The target is a type 1 fimbrial protein from an unclassified Pseudomonas, possibly a single domain of it. Its site is a long, largely hydrophobic stretch of beta strands, bordered by loops, with backbone edges available for hydrogen bonding.

Target sequence: MRAIPCEKVEANGRVLTVSLRLDPIGPVIDATNGVLSLTPGAGTATGVGLQVLHLSGGPWMLSQNQLLNTVLGPGTTSLNIPMSARYLQTASTITPGTANAVATYTIIYQ

The starting design, an 84-residue minibinder: LTIRVPQTPRGDDDPDVEVEPSTLVVNDDGTATVTGTLRFGIRGEFQPVRSRDGRFPYTILNLVVTHPDLDALADEIEAVLRRR

Backbone model:
Amino acid sequence: MRAIPCEKVEANGRVLTVSLRLDPIGPVIDATNGVLSLTPGAGTATGVGLQVLHLSGGPWMLSQNQLLNTVLGPGTTSLNIPMSARYLQTASTITPGTANAVATYTIIYQ
Amino acid sequence: LTIRVPQTPRGDDDPDVEVEPSTLVVNDDGTATVTGTLRFGIRGEFQPVRSRDGRFPYTILNLVVTHPDLDALADEIEAVLRRR
């Protein structure tokens, strides 16, 4: 067995790396700092965006593959991707209104 | 494959998150991808009321991805790489 590779060695070596990418759908306020624009429309709040963050508090950089600190191996049935989001002032004055934001997520297994 | 955001108790001003269902695709480059949409928002109207520390509240969320058969996924990726 040790003299030749077998299917068990390949199965044990079947580790998939996982990345997550978030892309803004429209114009972005600040991709480096993870700040999405609100969905435009009459009655939409102004002077704020929606910031996506890692749980550590660092910004979730948009439009970049973010390698997750987890690999998927045999026996793994679920993956948890923690993050946080908050509103962030982006102008000197804020007006109230609706405050929706949308991003595309892409999970990449390799 | 199932992707969800578990519901957590939130205040009215905290952002909610919704996720659209998606399917996994094995690509010709030997990757597999799942693409979909995250929608953030609050019920009602955003009011610029800050907490005592001067910041707006935030939501902690957890995107949970459930895999029905990881070995089958890895085999499919390997098969694609062999054909290249």
């Amino acid at each position: 067995m040790r003299a030749i590779p077998c299917e068990k060695v390949e199965a044990n070596g079947r580790v998939l790396t996982v990345s997550l990418r978030l892309d803004p759908i429209g114009p972005v306020i600040d991709a480096t700092n993870g700040v999405l624009s609100l969905t435009p429309g009459a009655g939409t709040a102004t002077g704020v965006g929606l910031q996506v963050l890692h749980l550590s508090g660092g910004p979730w950089m948009l439009s970049q593959n973010q390698l997750l600190n987890t690999v998927l191996g045999p026996g793994t049935t679920s993956l948890n991707i923690p993050m946080s989001a908050r509103y962030l002032q982006t102008a000197s004055t804020i007006t109230p209104g609706t405050a929706n934001a949308v991003a595309t997520y892409t999970i990449i297994y390799q | 494959l199932t992707i969800r955001v578990p519901q957590t108790p939130r205040g009215d001003d905290d952002p909610d998150v919704e996720v659209e269902p998606s399917t996994l695709v094995v690509n010709d480059d030997g990757t597999a991808t799942v693409t979909g949409t995250l929608r953030f928002g609050i019920r009602g109207e955003f009011q610029p009321v800050r907490s005592r520390d001067g910041r707006f509240p935030y939501t902690i969320l957890n995107l949970v991805v459930t895999h029905p058969d990881l070995d089958a996924l890895a085999d499919e990726i390997e098969a694609v790489l062999r054909r290249r």

All structures and binding effects here were computed and would need experimental confirmation. Initially, the binder strand spanning T31 to F40 paired with target residues A101 to Y109, and the binder strand spanning T59 to V65 paired with target L79 to A85. A script chose the edits, applying each set to the best binder so far, the running best.

In step 1, the binder with E45R+L63M was predicted to be comparable to the starting design, which remained the running best. Binder loop residue 45 lay against target G97 with either charge. Strand residue M63 kept its backbone bond to target I81, while its flexible side chain shifted from that residue to target M83 and Y105, apparently an even exchange of hydrophobic contacts.

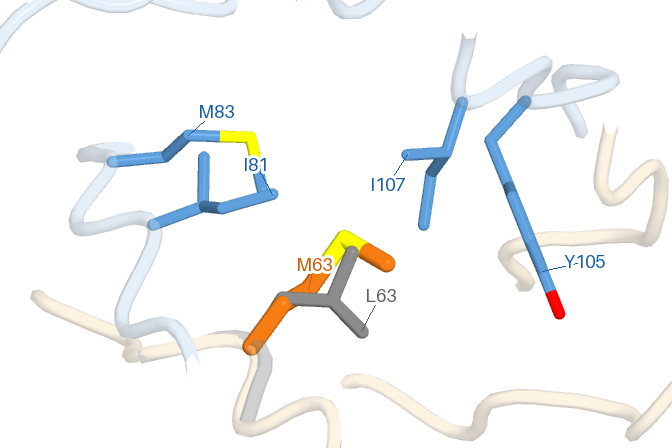
L63M beside target I81, M83, Y105 and I107, with the old side chain gray, the new one orange and target residues blue. Only one of the repeated predictions is pictured each time, with dashes for its possible hydrogen bonds; the description keeps to bonds found in a majority of the models.

In step 2, I42V+P48E+P57G+L61E lowered predicted binding. The loop edits changed their own contacts little, but binder strand position 61 lost both its backbone bond and its packing with target M83. A charged glutamate probably suited that nonpolar neighbor poorly, although removing two prolines may also have loosened the loop.

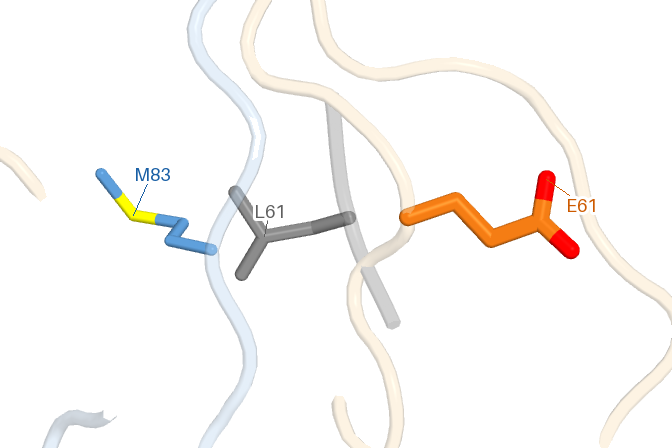
L61E beside target M83.

Per the model, P48D+V64F in step 3 probably left affinity about the same, and it was not kept. Binder strand residue F64 reached target S78, whereas valine had only grazed the target. Loop residue D48 drew away from target I94, and binder N62 lost its bond to the target I81 backbone, so gains and losses may have cancelled.

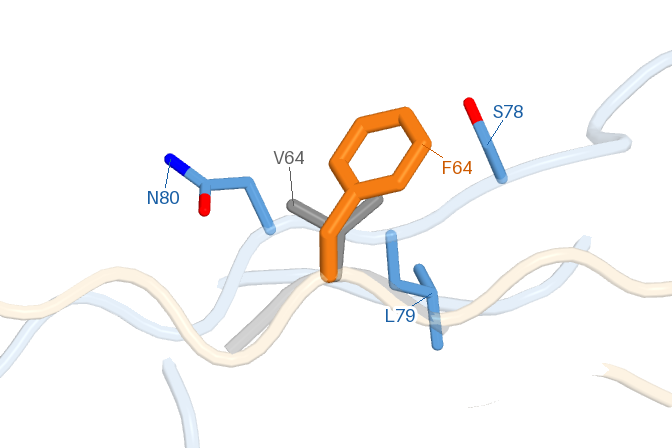
V64F beside target S78, L79 and N80.

Step 4, L61F+T66V, was computed to be affinity-enhancing and became the running best. Binder F61 preserved the backbone bond and packing with target M83 and extended to target S84, while V66, like the threonine before it, only brushed target T77 and S78. Binder N62 traded its hydrogen bonds for contact with target P82. The broader aromatic surface was a plausible source of the gain, but neither edit was tested alone.

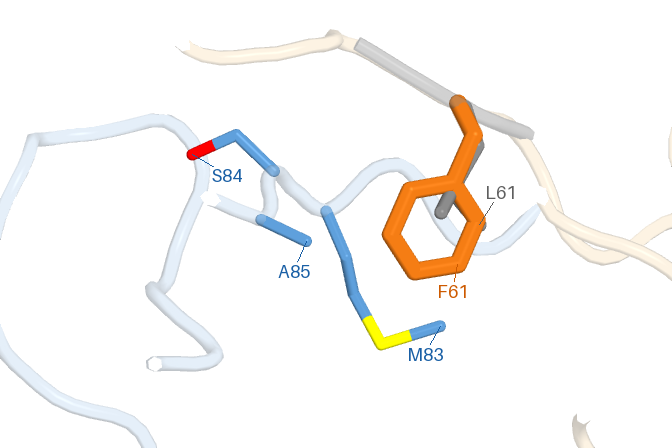
L61F beside target M83, S84 and A85.

By the model's reckoning, the L1A+Q47N+N62T+I77V variant of step 5 was a weaker binder than the running best. Shortening binder loop residue 47 removed its contact with target P96, and positions 1 and 77 gave up faint contacts with target Y109. Binder T62 gained packing against target I81 as binder L63 lost it. Several small losses may have added up.

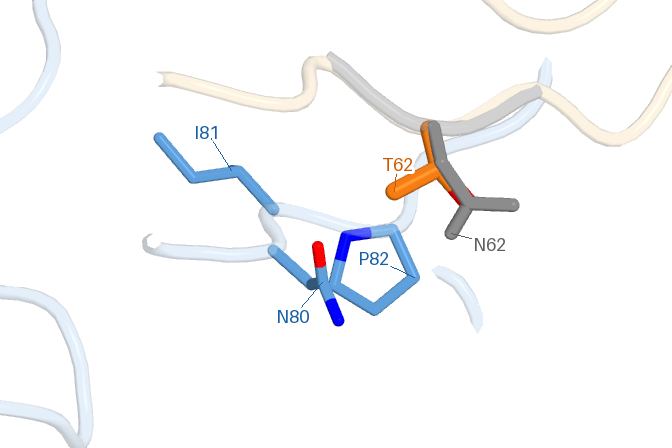
N62T beside target N80, I81 and P82.

With A32E+P48K+N62Q+L63F in step 6, predicted binding suffered greatly. Binder strand residue F63 reached beyond target I81 to target L20, Y105 and I107, and E32 kept alanine's contacts. However, binder K48 retreated from target I94 and P96, Q62 left target N80, and binder L24 and L38 lost target Y109 and Y105, respectively. The bulky ring may have won its space at its neighbors' expense, though the other edits could share the blame.

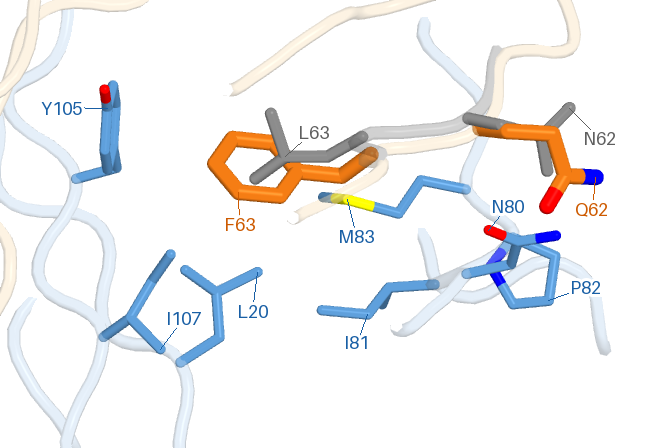
L63F and N62Q among target L20, N80, I81, P82, M83, Y105 and I107.

In step 7, the binder with P21Y+F61L was a weaker predicted hit than the running best. Binder loop residue 21 went from grazing target Y105 to having no lasting contact. Leucine at binder position 61 held target M83 but gave up target S84, and binder H67 lost its backbone bond to target T77. This supported a preference for phenylalanine at 61, although losing the proline could also have mattered.

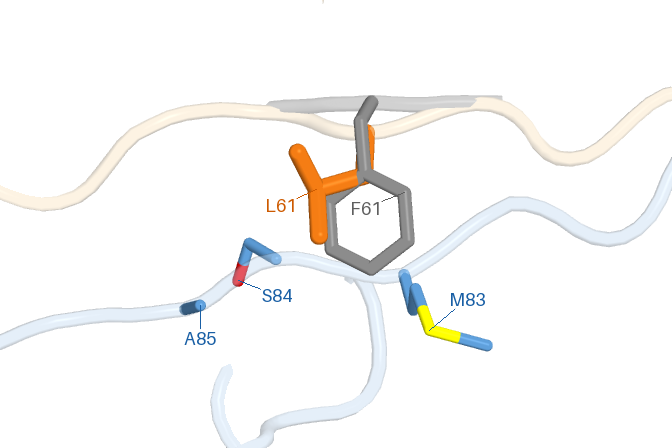
F61L beside target M83, S84 and A85.

In step 8, F40L+E45A+R55W+V65N lowered modelled binding. Binder strand residue F40 had filled a hydrophobic pocket formed by target L36, L50, A85 and A101; leucine kept the backbone bond but packed only against target L50. Binder A45 also lost target P96. New contacts from binder W55 to target R86 and L88, and from N65 to target I107 and Y109, did not rescue the variant. An underfilled pocket was a likely cost.

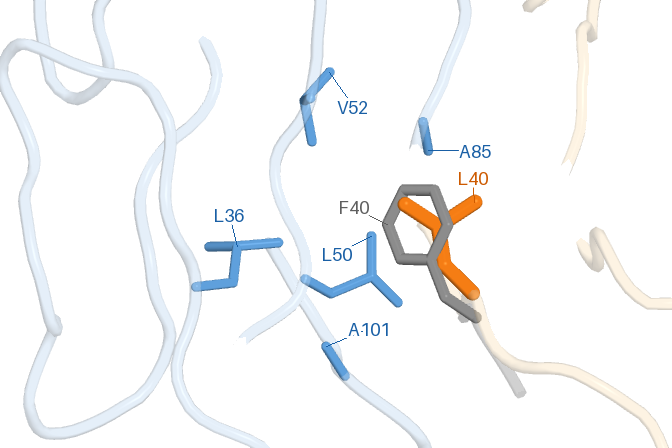
F40L among target L36, L50, V52, A85 and A101.

Per the model, G30Y+F40T in step 9 lowered affinity sharply. Binder strand position 30, already marginal, had no persistent contact as tyrosine. T40 retained the backbone bond to target A101 but none of the ring's packing. Together with the leucine result, this suggested that strand pairing could not replace a large nonpolar side chain in the pocket.

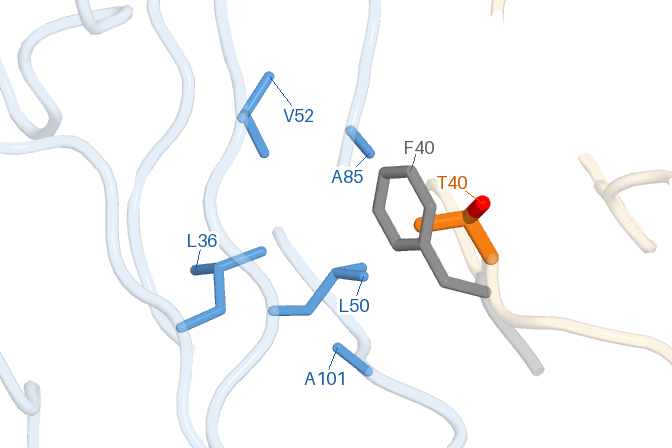
F40T among target L36, L50, V52, A85 and A101.

Step 10, A32G+I60E+L70T+E78V, was computed to be affinity-neutral and was not carried forward. Binder G32 kept its backbone bond to target Y109 without the packing, and E60 still lay against target L55. In the binder helix, T70 held target L72 but lost target T76, while V78 gained contact with target R14. These positions seemed tolerant, or their effects offset one another.

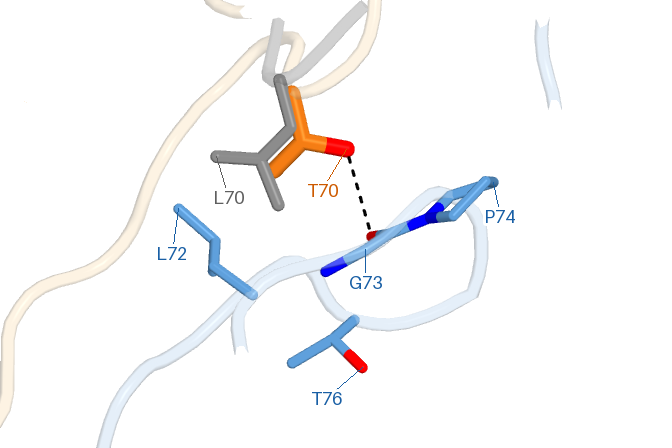
L70T beside target L72, G73, P74 and T76.

By the model's reckoning, the R55E+F56V+Y58D+I60Q variant of step 11 bound more weakly than the running best. Binder loop residue F56 had covered target Y87 and I94, which valine failed to reach. Neither new acid formed a salt bridge with target R86: binder E55 had no stable contact, and D58 touched target S84 instead. Binder Q60 stayed against target L55. Lost aromatic packing offered the simplest explanation.

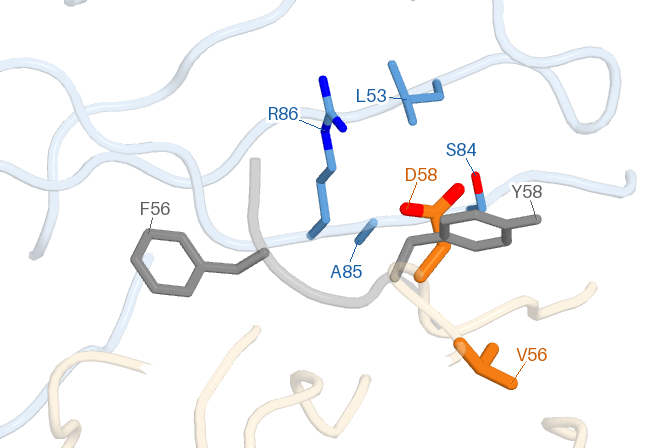
F56V and Y58D near target L53, S84, A85 and R86, with the old binder laid onto the new pose.

As for L24H+Y58W in step 12, predicted binding suffered badly. Binder loop residue W58 kept target R86 and added target S84. The more polar histidine at strand position 24 lost leucine's contact with target Y109, and binder E20 lost its backbone hydrogen bond to target Y105. These modest changes did not readily explain so large a drop.

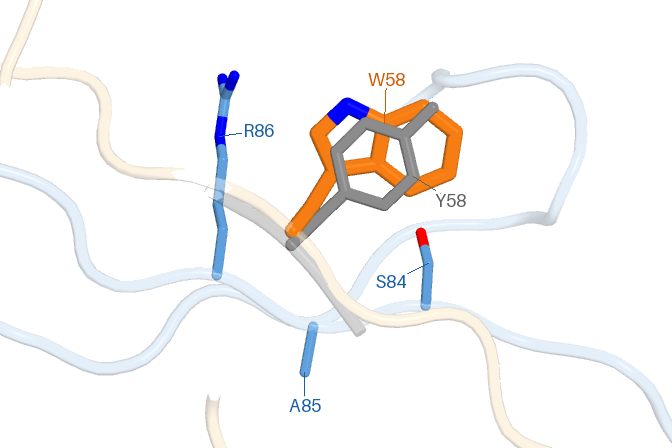
Y58W beside target S84, A85 and R86.

In step 13, the binder with V19A+Y58E+V64I+A74R was a stronger predicted hit and became the running best. Where tyrosine had simply rested on target R86, binder E58 formed a salt bridge with it, hydrogen-bonded to target S84 and touched target L53. Glutamate perhaps supplied reach that aspartate had lacked.

In the binder helix, A74 had touched target L16, whereas arginine, a versatile hydrogen-bond donor, engaged the backbone of target R14, L72 and G73. Binder I64 settled against target N80. The gain came although binder residues 3, 19 and 20 lost target Y105 and binder L24 lost target Y109. The new polar bonds probably helped, but no edit was isolated.

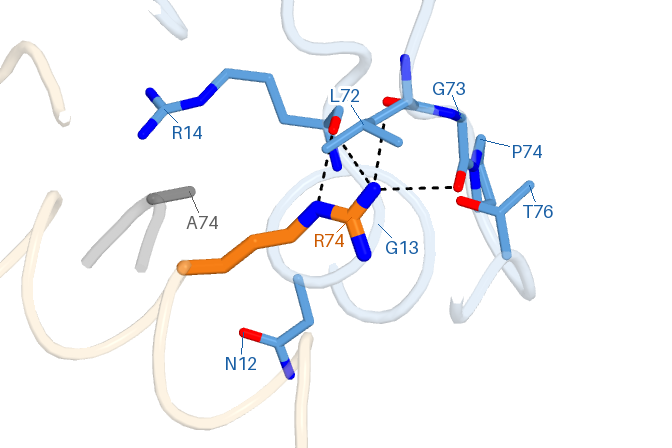
A74R among target N12, G13, R14, L72, G73, P74 and T76.

In step 14, L1E+F40Y+G54R+R74L reduced predicted binding. Binder Y40 touched target Y87 but lost packing with target L36, V52 and A101, as though its hydroxyl fitted the nonpolar pocket poorly. Binder L74 replaced arginine's hydrogen bonds with packing against target R14 and L16, another possible cost. Binder residue 1 remained off the interface, and loop residue R54 added packing against target Q89.

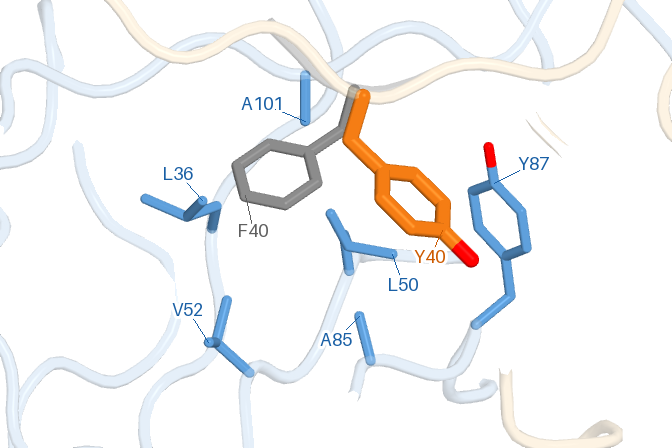
F40Y among target L36, L50, V52, A85, Y87 and A101.

Per the model, A32L+G54I+R55Y+R74L in step 15 probably lowered affinity. Binder positions 32 and 54 kept their contacts, and Y55 removed a positive charge beside target R86 while reaching target L88. Binder L74 lay against target A11 and L16, but its side chain could not hydrogen-bond to the target backbone. A second decline involving R74L pointed to the value of those bonds without proving it.

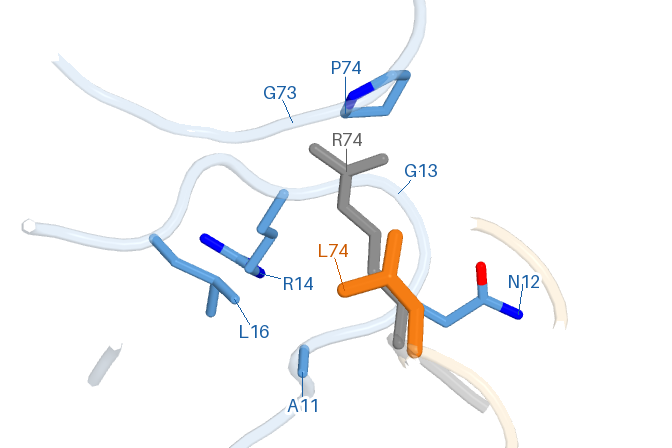
R74L among target A11, N12, G13, R14, L16, G73 and P74.

Step 16, L38M+G41D, was computed to be affinity-reducing. Binder strand residue M38 kept leucine's contacts and added target L22, and D41 rested on target N100, which glycine had only skimmed. Meanwhile, binder P15 lost target L50, A85 and R86. Replacing the glycine beside binder F40 may have shifted the local backbone, although the methionine could also have been responsible.

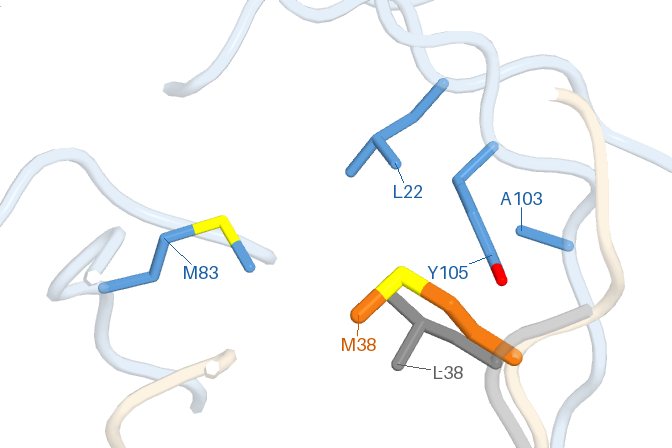
L38M among target L22, M83, A103 and Y105.

By the model's reckoning, the F46S+N62L variant of step 17 was a far weaker binder than the running best. Binder F46 had nestled among target V48, Y87 and A99, with a backbone bond to target G97. Small, polar serine lost all of these, and nearby binder E45 and P48 also lost contacts, suggesting that the ring had anchored the loop. Binder strand residue L62 additionally gave up asparagine's packing against target N80 and P82.

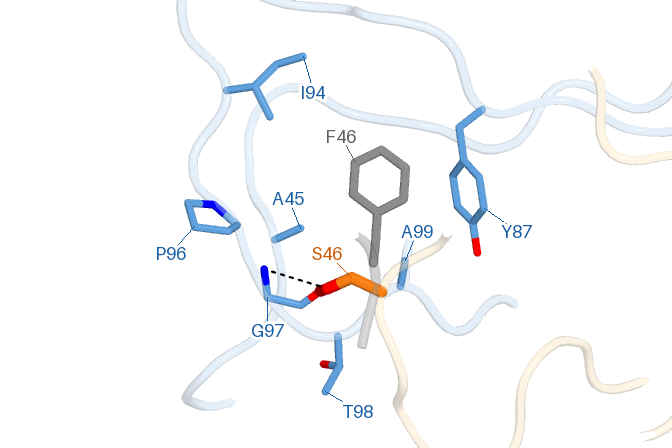
F46S near target A45, Y87, I94, P96, G97, T98 and A99.

With T31M+L38V+F46Y+L73W in step 18, predicted binding suffered severely. Binder Y46 kept phenylalanine's contacts and added target A45 and I94. On the binder strand, M31 moved from target Q110 to I108, and V38 added packing against target A103. Helix residue W73 lost target Y109, while binder G54 and R55 separated from target Q89 and R86. Burying a hydroxyl or enlarging the helix residue may have been costly, but the contacts did not single out a cause.

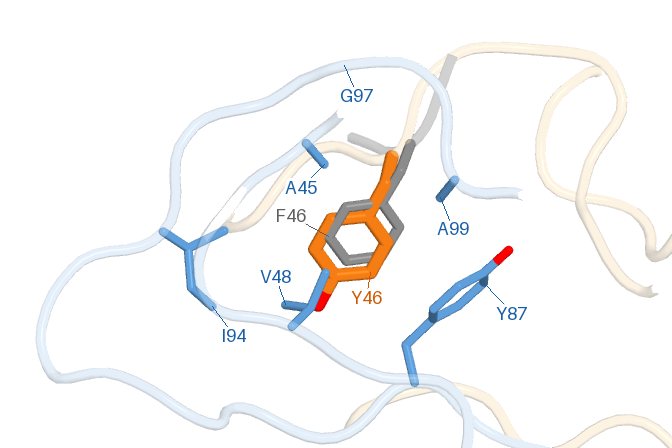
F46Y among target A45, V48, Y87, I94, G97 and A99.

The best design overall came from step 13 and carried V19A+Y58E+L61F+V64I+T66V+A74R. It was predicted to bind far better than the starting design, with a confidently modelled interface.

Final sequence: LTIRVPQTPRGDDDPDVEAEPSTLVVNDDGTATVTGTLRFGIRGEFQPVRSRDGRFPETIFNLIVVHPDLDALRDEIEAVLRRR

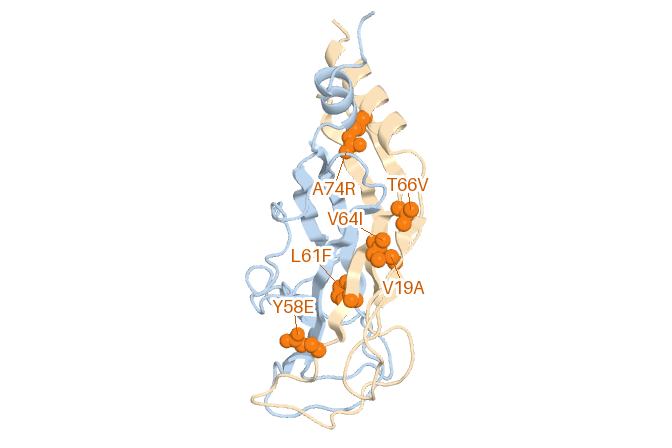
The whole final complex, with the target pale blue, the binder pale orange and the side chains that differ from the start as orange spheres.

The predictions favored a binder that paired its strands with both target edges, L79 to A85 and A101 to Y109, and filled the adjoining hydrophobic surfaces. Phenylalanine was the favored side chain at binder position 40, in the pocket around target L50, and at positions 46 and 56, around target Y87. It was also favored at binder position 61, over target M83 and S84. Polar sites appeared to reward long, complementary side chains: glutamate at binder position 58 for target R86 and S84, and arginine at 74 for the backbone of the target loops. Binder positions 45 and 60 seemed more tolerant.

Because the edits always came in groups, these preferences remained inferences. The predictions argued against shrinking the aromatic anchors, adding a hydroxyl at binder position 40 or 46, placing an acid at 61, or exchanging the arginine at 74 for leucine. They also disfavored extra bulk that gained local contacts while established ones were lost elsewhere.